# Reading an antibody interface with a DUF6894 protein

How does an antibody grip a surface where oily and charged side chains sit side by side? On this DUF6894 domain-containing protein from an unclassified Mesorhizobium, the site mixes isoleucines and phenylalanines with arginines and many carboxylates. Covering the first kind can pay, but burying the second costs energy unless a partner replaces the water they lose.

Target sequence: MNRYFFDVYNSDGQVLDDDGQFFESRDRARAEALRILHDIARDEMPDRDLVKLTVKVRSDGGAQMFEASLILTSGWSA

Starting antibody Fv: VH: EVQLLESGGGLVQPGGSLRLSCAASGFTKLILLESWVRQAPGKGLEWVSAISSKGGLIYYADSVKGRFTISRDNSKNTLYLQMNSLRAEDTAVYYCAKYSLPIWYWGQGTLVTVSS VL: DIQMTQSPSSLSASVGDRVTITCRASQSIDYYLNWYQQKPGKAPKLLIYAASSRPSGVPSRFSGSGSGTDFTLTISSLQPEDFATYYCQQDLWSYPLTFGQGTKVEIK

A model of the two together, with the target as the first chain:
């Protein structure tokens, strides 16, 4: 078991994880980050041409080991 | 510390209505999902309904669809379950549960008894 | 829907025994499985999340293993306070969320 920290950046700002959570592997921590990102994206209702959502995973030593973003861009065609 | 407190349970006749509330405090991380789970006397756990953090996604168990409505009030940090057309089989302890990375936190439950 | 089946439905064991409870999902849930302990009149208490992760404050005698469809909760040395009903729950965020039927553990 290793401890991982999940920082979330969404349309409202950022929520940093100062508690951390234990996972059996870094692959499981990565999978958790991705499902959080997808859940936030499904819940976000953008009303602008650019939206960026990000989840970052830090290890117990503080180093970032994983980052995933979903980016929505939209615009009328000329 | 995280605390979830349900209220609004009680005794009601079949066909009646109740509104359950769940007040939350102590969360320091993002709450992603909010849910109601019930347990009939002497029975197992049954999921009832869930709502996403911003309310854009709402789900119901087939057994309550069309009769129950989940909602939330962000200004009061409160989750609700409006229960209409209640039946005897809805008799249960109703738990509030909220997912805040990576686990579900649970309240202590509120009893709903539907009886003549 | 994903069906969760626990085995056994009940068991009796002595203090100090090793207890094993199994949970089977009707389709793969990877490792998105929680284990809960529930005592009469109380809310469920989380013991294990993500199949094998133990939250802070849960005694080390509780351990979880498995992935895919087959999962196991083990109590390495049963204590008097472990008399309870245990539930598995798929946490795939695929609705409906489903629980196993429960395993009642009785102390002889």
């Amino acid at each position: 078991m290793n401890r991982y920290f999940f920082d979330v950046y969404n349309s409202d700002g950022q929520v940093l994880d100062d508690d951390g959570q234990f996972f059996e592997s870094r692959d499981r921590a990565r999978a958790e980050a991705l499902r959080i990102l997808h859940d936030i994206a499904r819940d976000e209702m953008p009303d602008r041409d650019l939206v960026k959502l990000t989840v970052k995973v830090r290890s117990d030593g503080g180093a970032q080991m994983f980052e995933a973003s979903l980016i929505l861009t939209s615009g009328w065609s000329a | 510390e995280v605390q979830l407190l349900e209220s609004g349970g009680g005794l009601v006749q079949p066909g009646g209505s109740l509104r359950l509330s769940c007040a939350a405090s102590g969360f320091t991380k993002l709450i992603l999902l909010e849910s109601w789970v019930r347990q009939a006397p002497g029975k197992g756990l049954e999921w009832v309904s869930a709502i996403s953090s911003k309310g854009g996604l709402i789900y119901y168990a087939d057994s309550v669809k069309g009769r129950f409505t989940i909602s939330r009030d962000n200004s009061k940090n409160t989750l609700y379950l409006q229960m209409n057309s209640l039946r005897a089989e809805d008799t249960a302890v109703y738990y509030c549960a909220k997912y805040s990375l990576p686990i579900w936190y649970w309240g202590q439950g509120t009893l709903v008894t539907v009886s003549s | 829907d994903i069906q969760m089946t626990q085995s056994p439905s009940s068991l009796s064991a002595s203090v100090g025994d090793r207890v094993t409870i199994t949970c089977r999902a009707s389709q793969s849930i990877d490792y998105y499985l929680n284990w809960y302990q529930q005592k009469p009149g109380k809310a469920p208490k989380l013991l294990i999340y993500a199949a094998s992760s133990r939250p802070s404050g849960v005694p080390s005698r509780f351990s979880g293993s498995g992935s895919g469809t087959d999962f196991t909760l083990t109590i390495s040395s049963l204590q008097p306070e472990d008399f309870a009903t245990y539930y598995c729950q798929q946490d795939l965020w695929s609705y409906p969320l489903t629980f196993g039927q429960g395993t009642k553990v009785e102390i002889k």

Every structure and outcome here reflects how a predictive model sees the interface, and none is a laboratory measurement. Numbering runs sequentially along each chain. Antibody residues are marked VH or VL, and unmarked residues belong to the target.

## Step 1: VH p.Leu101Gln, VL p.Tyr32Arg and VL p.Trp93Asp

Problem: VH Leu101 in CDR-H3 touches Phe6, Glu32 and Ile36. VL Tyr32 in CDR-L1 rests on Arg35, and VL Trp93 in CDR-L3 covers Arg35, Ile36 and Asp39. What happens when all three become polar or charged?

Solution: The calculation disfavors the trio and cannot place the antibody reliably. Lost nonpolar cover is a likely cause, perhaps with repulsion near Arg35 and Asp39, but no single substitution can be blamed.

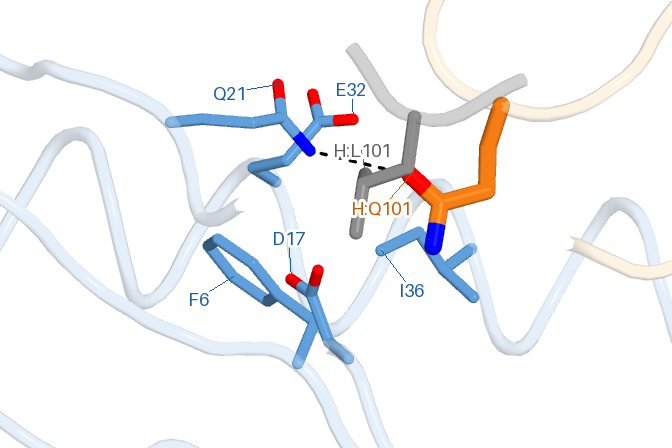
VH p.Leu101Gln beside Phe6, Glu32 and Ile36, with the old side chain gray, the new one orange and target residues blue. These views use one predicted model apiece and draw its polar contacts as dashes; the discussion ignores those that don't recur across predictions.

## Step 2: VL p.Tyr32Asp

Problem: The ring of VL Tyr32 lies against Arg35 on the target helix. Would a negative charge serve that arginine better?

Solution: Predicted affinity decreases, and the binding geometry becomes uncertain. Aspartate probably cannot replace the broad face of a ring, and it may bring its charge too near Glu32.

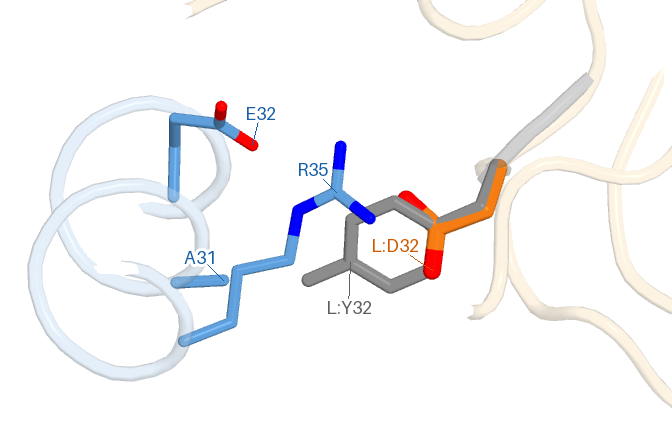
VL p.Tyr32Asp, overlaid on the earlier design's pose, with Ala31, Glu32 and Arg35.

## Step 3: VH p.Ser52Ala and VL p.Tyr49Ser

Problem: VH Ser52 in CDR-H2 hydrogen-bonds to Asp43, while the framework residue VL Tyr49 bonds to Gln21 and the backbone of Phe22. Can smaller side chains do here?

Solution: The pair comes out behind in the prediction, with no dependable pose. Alanine has no hydroxyl, and serine lacks tyrosine's reach, so either loss could be responsible.

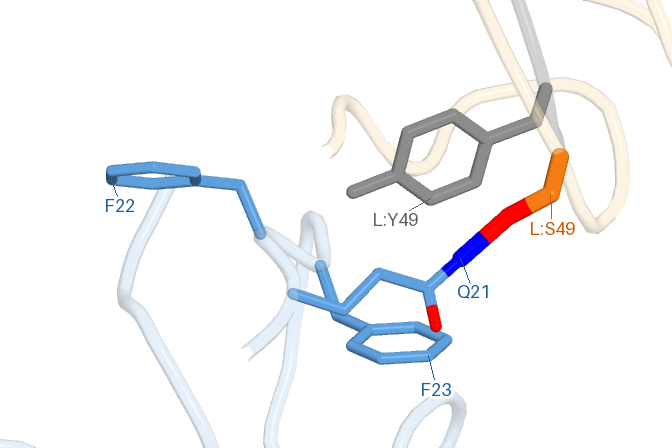
VL p.Tyr49Ser with Gln21, Phe22 and Phe23.

## Step 4: VH p.Leu30Ile

Problem: VH Leu30 in CDR-H1 leans on Ile40. Does it matter where this side chain branches?

Solution: Predicted affinity is essentially unchanged. The isoleucine meets Val8 instead, apparently trading one nonpolar contact for a comparable one. The starting design remains the best design so far.

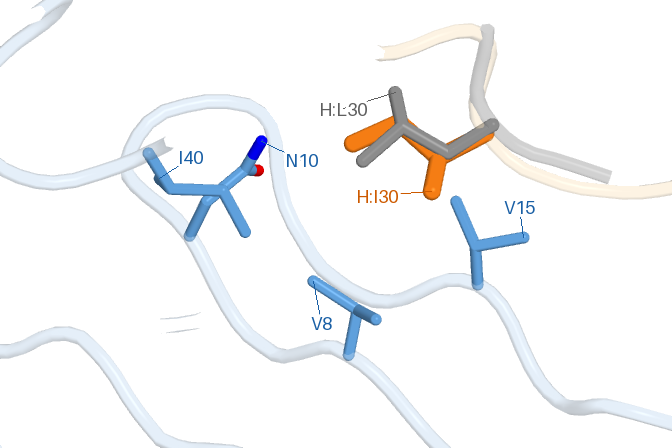
VH p.Leu30Ile among Val8, Asn10, Val15 and Ile40.

## Step 5: VH p.Thr28Ser, VH p.Leu32Thr and VL p.Tyr49Asn

Problem: In CDR-H1, VH Thr28 only grazes Val15 and Asp19, whereas VH Leu32 sits against Ile36 and Ile40. VL Tyr49 bonds to Gln21 and Phe22. How do smaller polar replacements fare?

Solution: This combination is disfavored by the calculation, and its position on the target is unresolved. Uncovering the isoleucines or shortening VL Tyr49 seems more costly than trimming the peripheral threonine, though the effects are not separated.

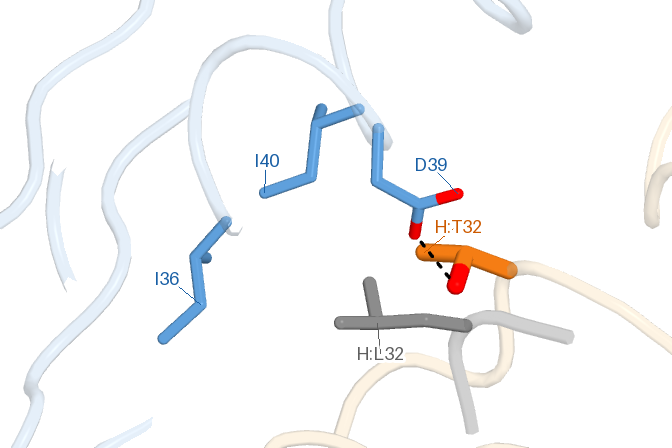
VH p.Leu32Thr with Ile36, Asp39 and Ile40.

## Step 6: VL p.Ser52Gly and VL p.Asp91Asn

Problem: VL Ser52 in CDR-L2 hydrogen-bonds to Glu24 and Arg28. VL Asp91 in CDR-L3 holds Arg35 by a salt bridge and a backbone hydrogen bond. What follows from removing the hydroxyl and the charge?

Solution: Predicted affinity falls, and no trustworthy arrangement emerges. Asparagine resembles aspartate in shape but cannot form a salt bridge, and glycine has no side chain to bond with. Either may leave a target charge poorly compensated.

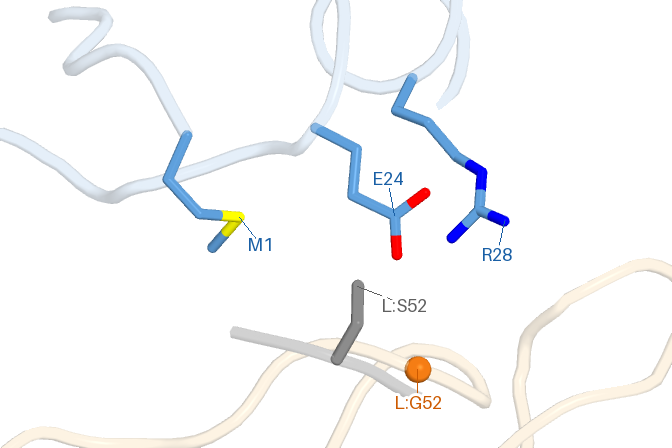
VL p.Ser52Gly with Met1, Glu24 and Arg28.

## Step 7: VH p.Pro102Gly and VL p.Tyr31Asn

Problem: VH Pro102 in CDR-H3 touches Gln21, and VL Tyr31 in CDR-L1 lies along Arg28. What do glycine and asparagine make of these positions?

Solution: The prediction puts this variant behind and leaves its pose in doubt. Both substitutions remove contact surface, and glycine may also loosen the loop. Their shares are unknown.

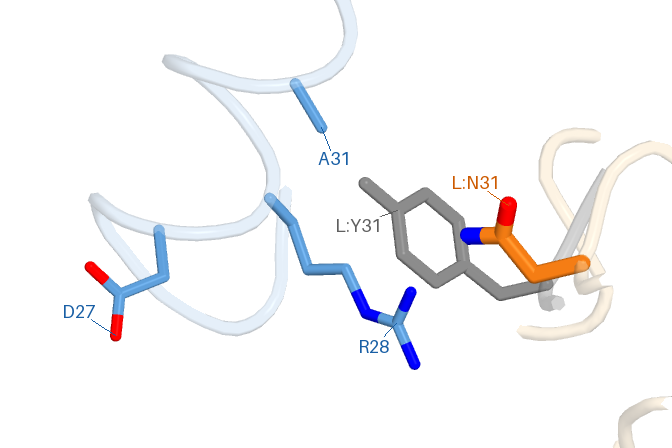
VL p.Tyr31Asn with Asp27, Arg28 and Ala31.

## Step 8: VH p.Pro102Val

Problem: Return to VH Pro102 and its contact with Gln21. How does a branched hydrocarbon compare with proline's ring?

Solution: Predicted affinity increases, making this the best design so far. Valine keeps Gln21 and also reaches Phe23 and Glu32, so it probably fills the space between strand and helix more fully.

Its neighbors shift too. VH Leu101 leaves Glu32 and Ile36 for Asp17, while VH Lys29 loses its salt bridge to Asp17. VH Leu30 gains Val8, and VH Ile103 gains Gln21.

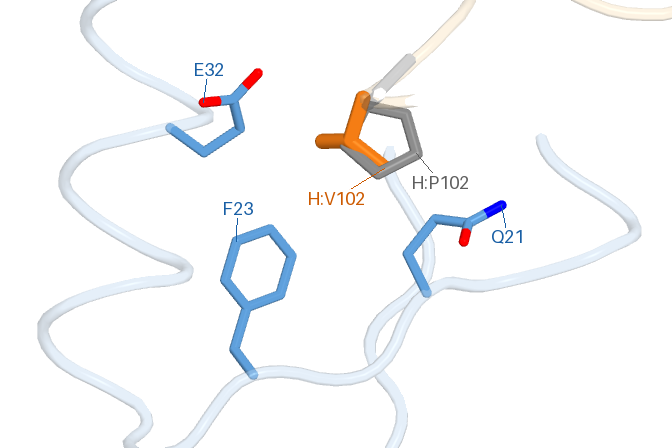
VH p.Pro102Val with Gln21, Phe23 and Glu32.

## Step 9: VH p.Lys29Leu, VH p.Tyr99Arg and VL p.Tyr31Phe

Problem: VH Lys29 in CDR-H1 now forms a salt bridge with Asp19. VH Tyr99 in CDR-H3 hydrogen-bonds to Glu32 and Arg35, and VL Tyr31 rests on Arg28. What comes of removing one positive charge, adding another and dropping a hydroxyl?

Solution: The calculation favors the set, and all three substitutions are carried forward. VH Leu29 lies against Asp17 and Asp19. VH Arg99 forms a salt bridge with Glu32, although it comes close to the like charge of Arg35. VL Phe31 touches both Arg28 and Ala31. Elsewhere, VL Ser53 gains contact with Phe22, while VL Tyr49 and VH Ile103 lose Gln21.

The new ion pair and wider ring contact may outweigh these losses, but the credit belongs to the group.

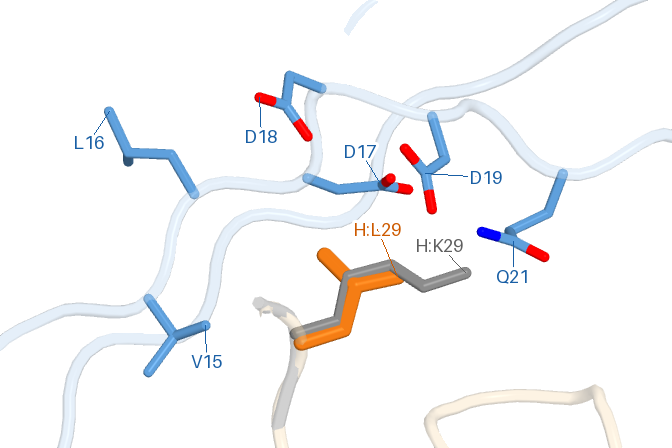
VH p.Lys29Leu along the target residues Val15 to Asp19, with Gln21.

## Step 10: VH p.Leu30Ile, VH p.Lys54Thr and VH p.Gly55Asn

Problem: VH Leu30 touches Val8 and Ile40. In CDR-H2, VH Lys54 forms salt bridges with Asp12 and Glu44, a hydrogen bond with Ser11 and a backbone bond with Asp43, which VH Gly55 merely brushes. How does the interface respond when all three change?

Solution: Predicted affinity drops steeply, and the complex has no well-defined geometry. The isoleucine was neutral in step 4, so suspicion falls on CDR-H2. Threonine cannot pair with the acidic cluster as lysine does, and replacing glycine may strain the turn.

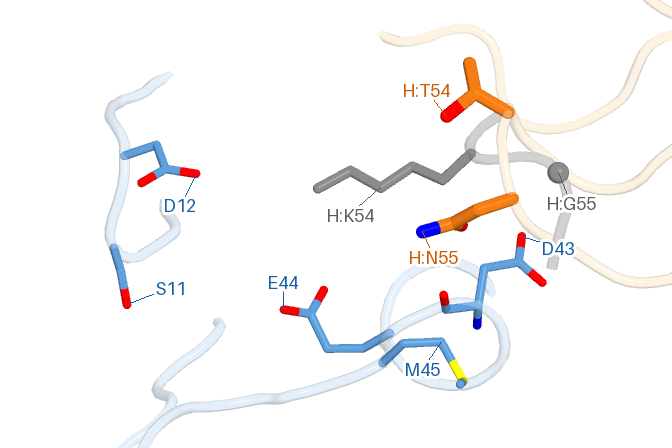
VH p.Lys54Thr and VH p.Gly55Asn with Ser11, Asp12, Asp43 and Glu44.

## Step 11: VL p.Phe31Ile and VL p.Tyr32Ser

Problem: VL Phe31 covers Arg28 and Ala31, and VL Tyr32 covers Arg35. Can isoleucine and serine stand in for these adjacent rings?

Solution: The variant comes out far behind in the prediction, without a credible placement. Flat aromatic faces suit arginine side chains, and both are gone here. That is a plausible explanation, though isoleucine is not tested alone.

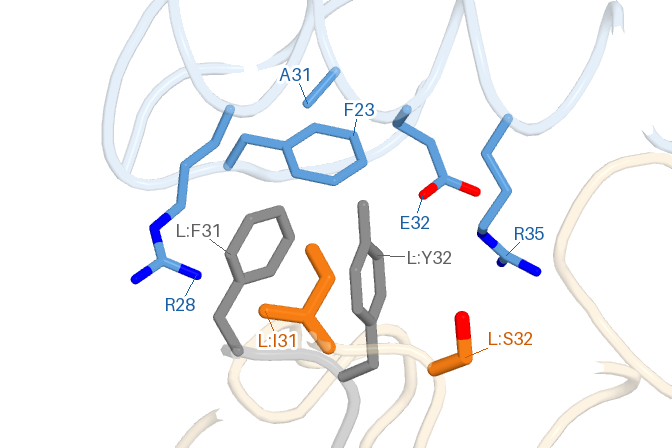
VL p.Phe31Ile and VL p.Tyr32Ser with Arg28, Ala31, Glu32 and Arg35.

## Step 12: VH p.Leu33Tyr and VH p.Ser53Gly

Problem: VH Leu33 in CDR-H1 makes no consistent contact with the target. VH Ser53 in CDR-H2 bonds to Asp43 through its backbone. What happens when one grows and the other shrinks?

Solution: The pair comes out ahead in the prediction and joins the best design so far. VH Tyr33 reaches Asp39, and VH Gly53 keeps the backbone bond, which needs no side chain. VH Leu101 and VH Val102 gain Ile36, VL Tyr32 gains Glu32, and VH Arg99 no longer crowds Arg35. In exchange, VH Leu30 loses Ile40 and VH Leu32 loses Ile36.

The antibody seems to settle better along the helix, though neither substitution is isolated as the cause.

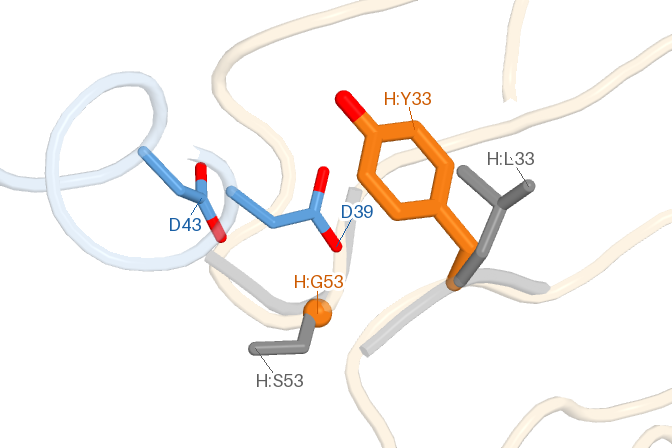
VH p.Leu33Tyr and VH p.Ser53Gly with Asp39 and Asp43.

## Step 13: VL p.Phe31Ser

Problem: VL Phe31 lies over Arg28 and Ala31. What does a small polar side chain do here when nothing else changes?

Solution: The calculation strongly disfavors it. Serine scarcely reaches Arg28. Further off, VH Leu32 loses Ile40, VH Val102 loses Ile36, VL Tyr32 loses Glu32, and VH Arg99 again approaches Arg35. New contacts from VH Leu30 to Ile40 and VL Trp93 to His38 do not compensate. The ring therefore appears to help seat the wider interface.

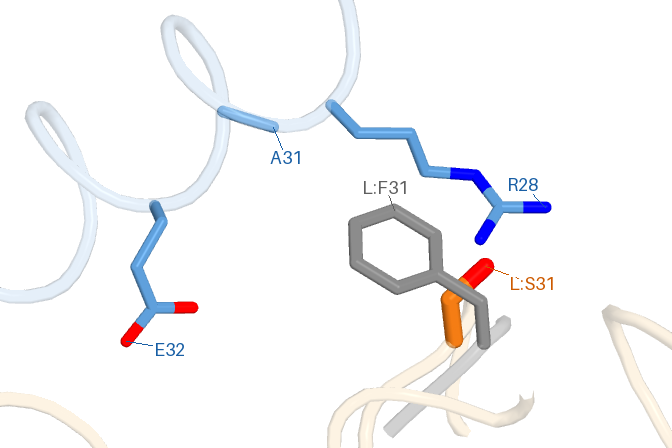
VL p.Phe31Ser with Arg28, Ala31 and Glu32.

## Step 14: VH p.Leu30Ile and VH p.Lys54Arg

Problem: VH Leu30 now only skims Val8, Asn10 and Val15, while VH Lys54 engages Ser11, Asp12, Asp43 and Glu44. Do close chemical relatives make a difference?

Solution: The prediction comes out about level, so neither substitution is kept. Isoleucine rests on Val8, and arginine reproduces lysine's bonds while lying closer against Glu44. The acidic cluster seems to accept either long cation.

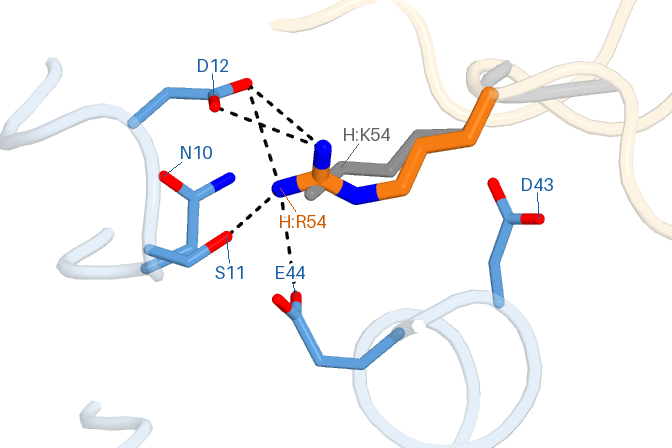
VH p.Lys54Arg with Ser11, Asp12, Asp43 and Glu44.

## Step 15: VH p.Leu30Ile, VH p.Lys54Arg and VL p.Leu92Ile

Problem: VH Leu30 sits loosely by Val8, VH Lys54 bridges Asp12 and Glu44, and VL Leu92 in CDR-L3 just brushes Arg35. What if the previous pair is tried together with an isoleucine at that last position?

Solution: Predicted affinity hardly moves, and the best design so far stands. The VH contacts repeat those of step 14, and VL Ile92 is as marginal to Arg35 as leucine, which probably explains the indifference.

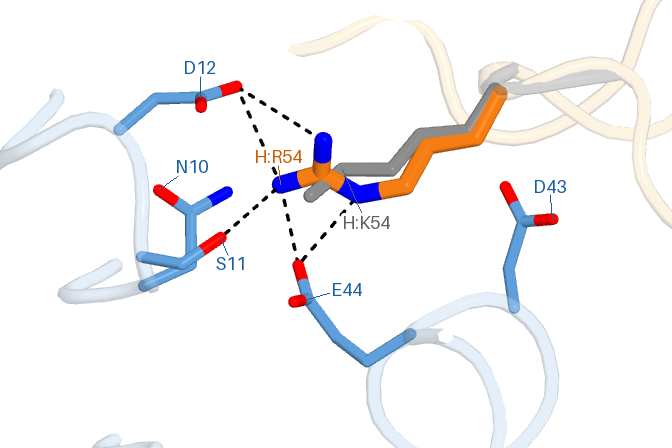
VH p.Lys54Arg with Asn10, Ser11, Asp12, Asp43 and Glu44.

## The resulting design

The overall best is the design from step 12. It carries VH p.Lys29Leu, VH p.Leu33Tyr, VH p.Ser53Gly, VH p.Tyr99Arg, VH p.Pro102Val and VL p.Tyr31Phe. It comes out far ahead of the start in the prediction, with a confidently modelled interface.

Final antibody Fv: VH: EVQLLESGGGLVQPGGSLRLSCAASGFTLLILYESWVRQAPGKGLEWVSAISGKGGLIYYADSVKGRFTISRDNSKNTLYLQMNSLRAEDTAVYYCAKRSLVIWYWGQGTLVTVSS VL: DIQMTQSPSSLSASVGDRVTITCRASQSIDFYLNWYQQKPGKAPKLLIYAASSRPSGVPSRFSGSGSGTDFTLTISSLQPEDFATYYCQQDLWSYPLTFGQGTKVEIK

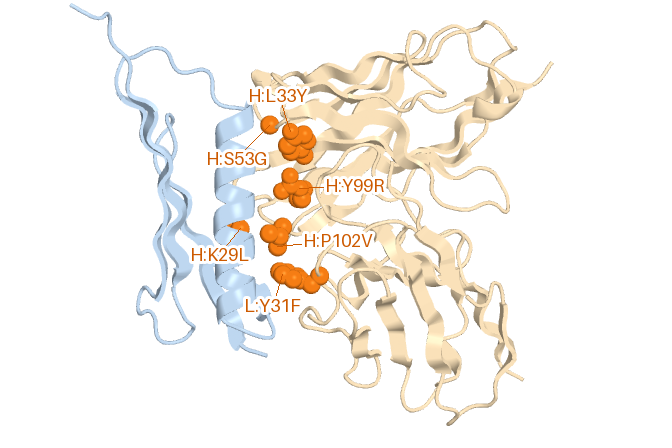
The final complex, with the target pale blue, the antibody pale orange and side chains that differ from the start as orange spheres.

## What this target wants

Along the helix, the predictions favor aromatic cover: VL Phe31 over Arg28 and Ala31, VL Tyr32 over Glu32 and Arg35, and VL Trp93 over Arg35, Ile36 and Asp39. They favor aliphatic side chains beside Ile36 and Ile40, supplied by VH Leu32, VH Leu101 and VH Val102. Single substitutions give the firmest evidence, for VL Phe31, VL Tyr32 and VH Val102.

Around this core, the favored designs match charges and hydrogen bonds. Lysine or arginine at VH 54 serves Asp12 and Glu44, and VL Asp91 pairs with Arg35. VH Arg99 ends up paired with Asp39, which VH Tyr33 also touches. VH Ser52 and the CDR-H2 backbone hold Asp43, VL Ser52 bonds to Glu24 and Arg28, and VL Tyr49 lies along the strand from Gln21 to Phe23. Support for these comes from modelled contacts and grouped substitutions.

The predictions argue against replacing the rings or core hydrocarbons with small polar residues, stripping the salt bridges at VH 54 and VL 91, or offering a carboxylate at VL 32 simply because an arginine is near. Swapping leucine for isoleucine at the edge, at VH 30 or VL 92, is expected to change little.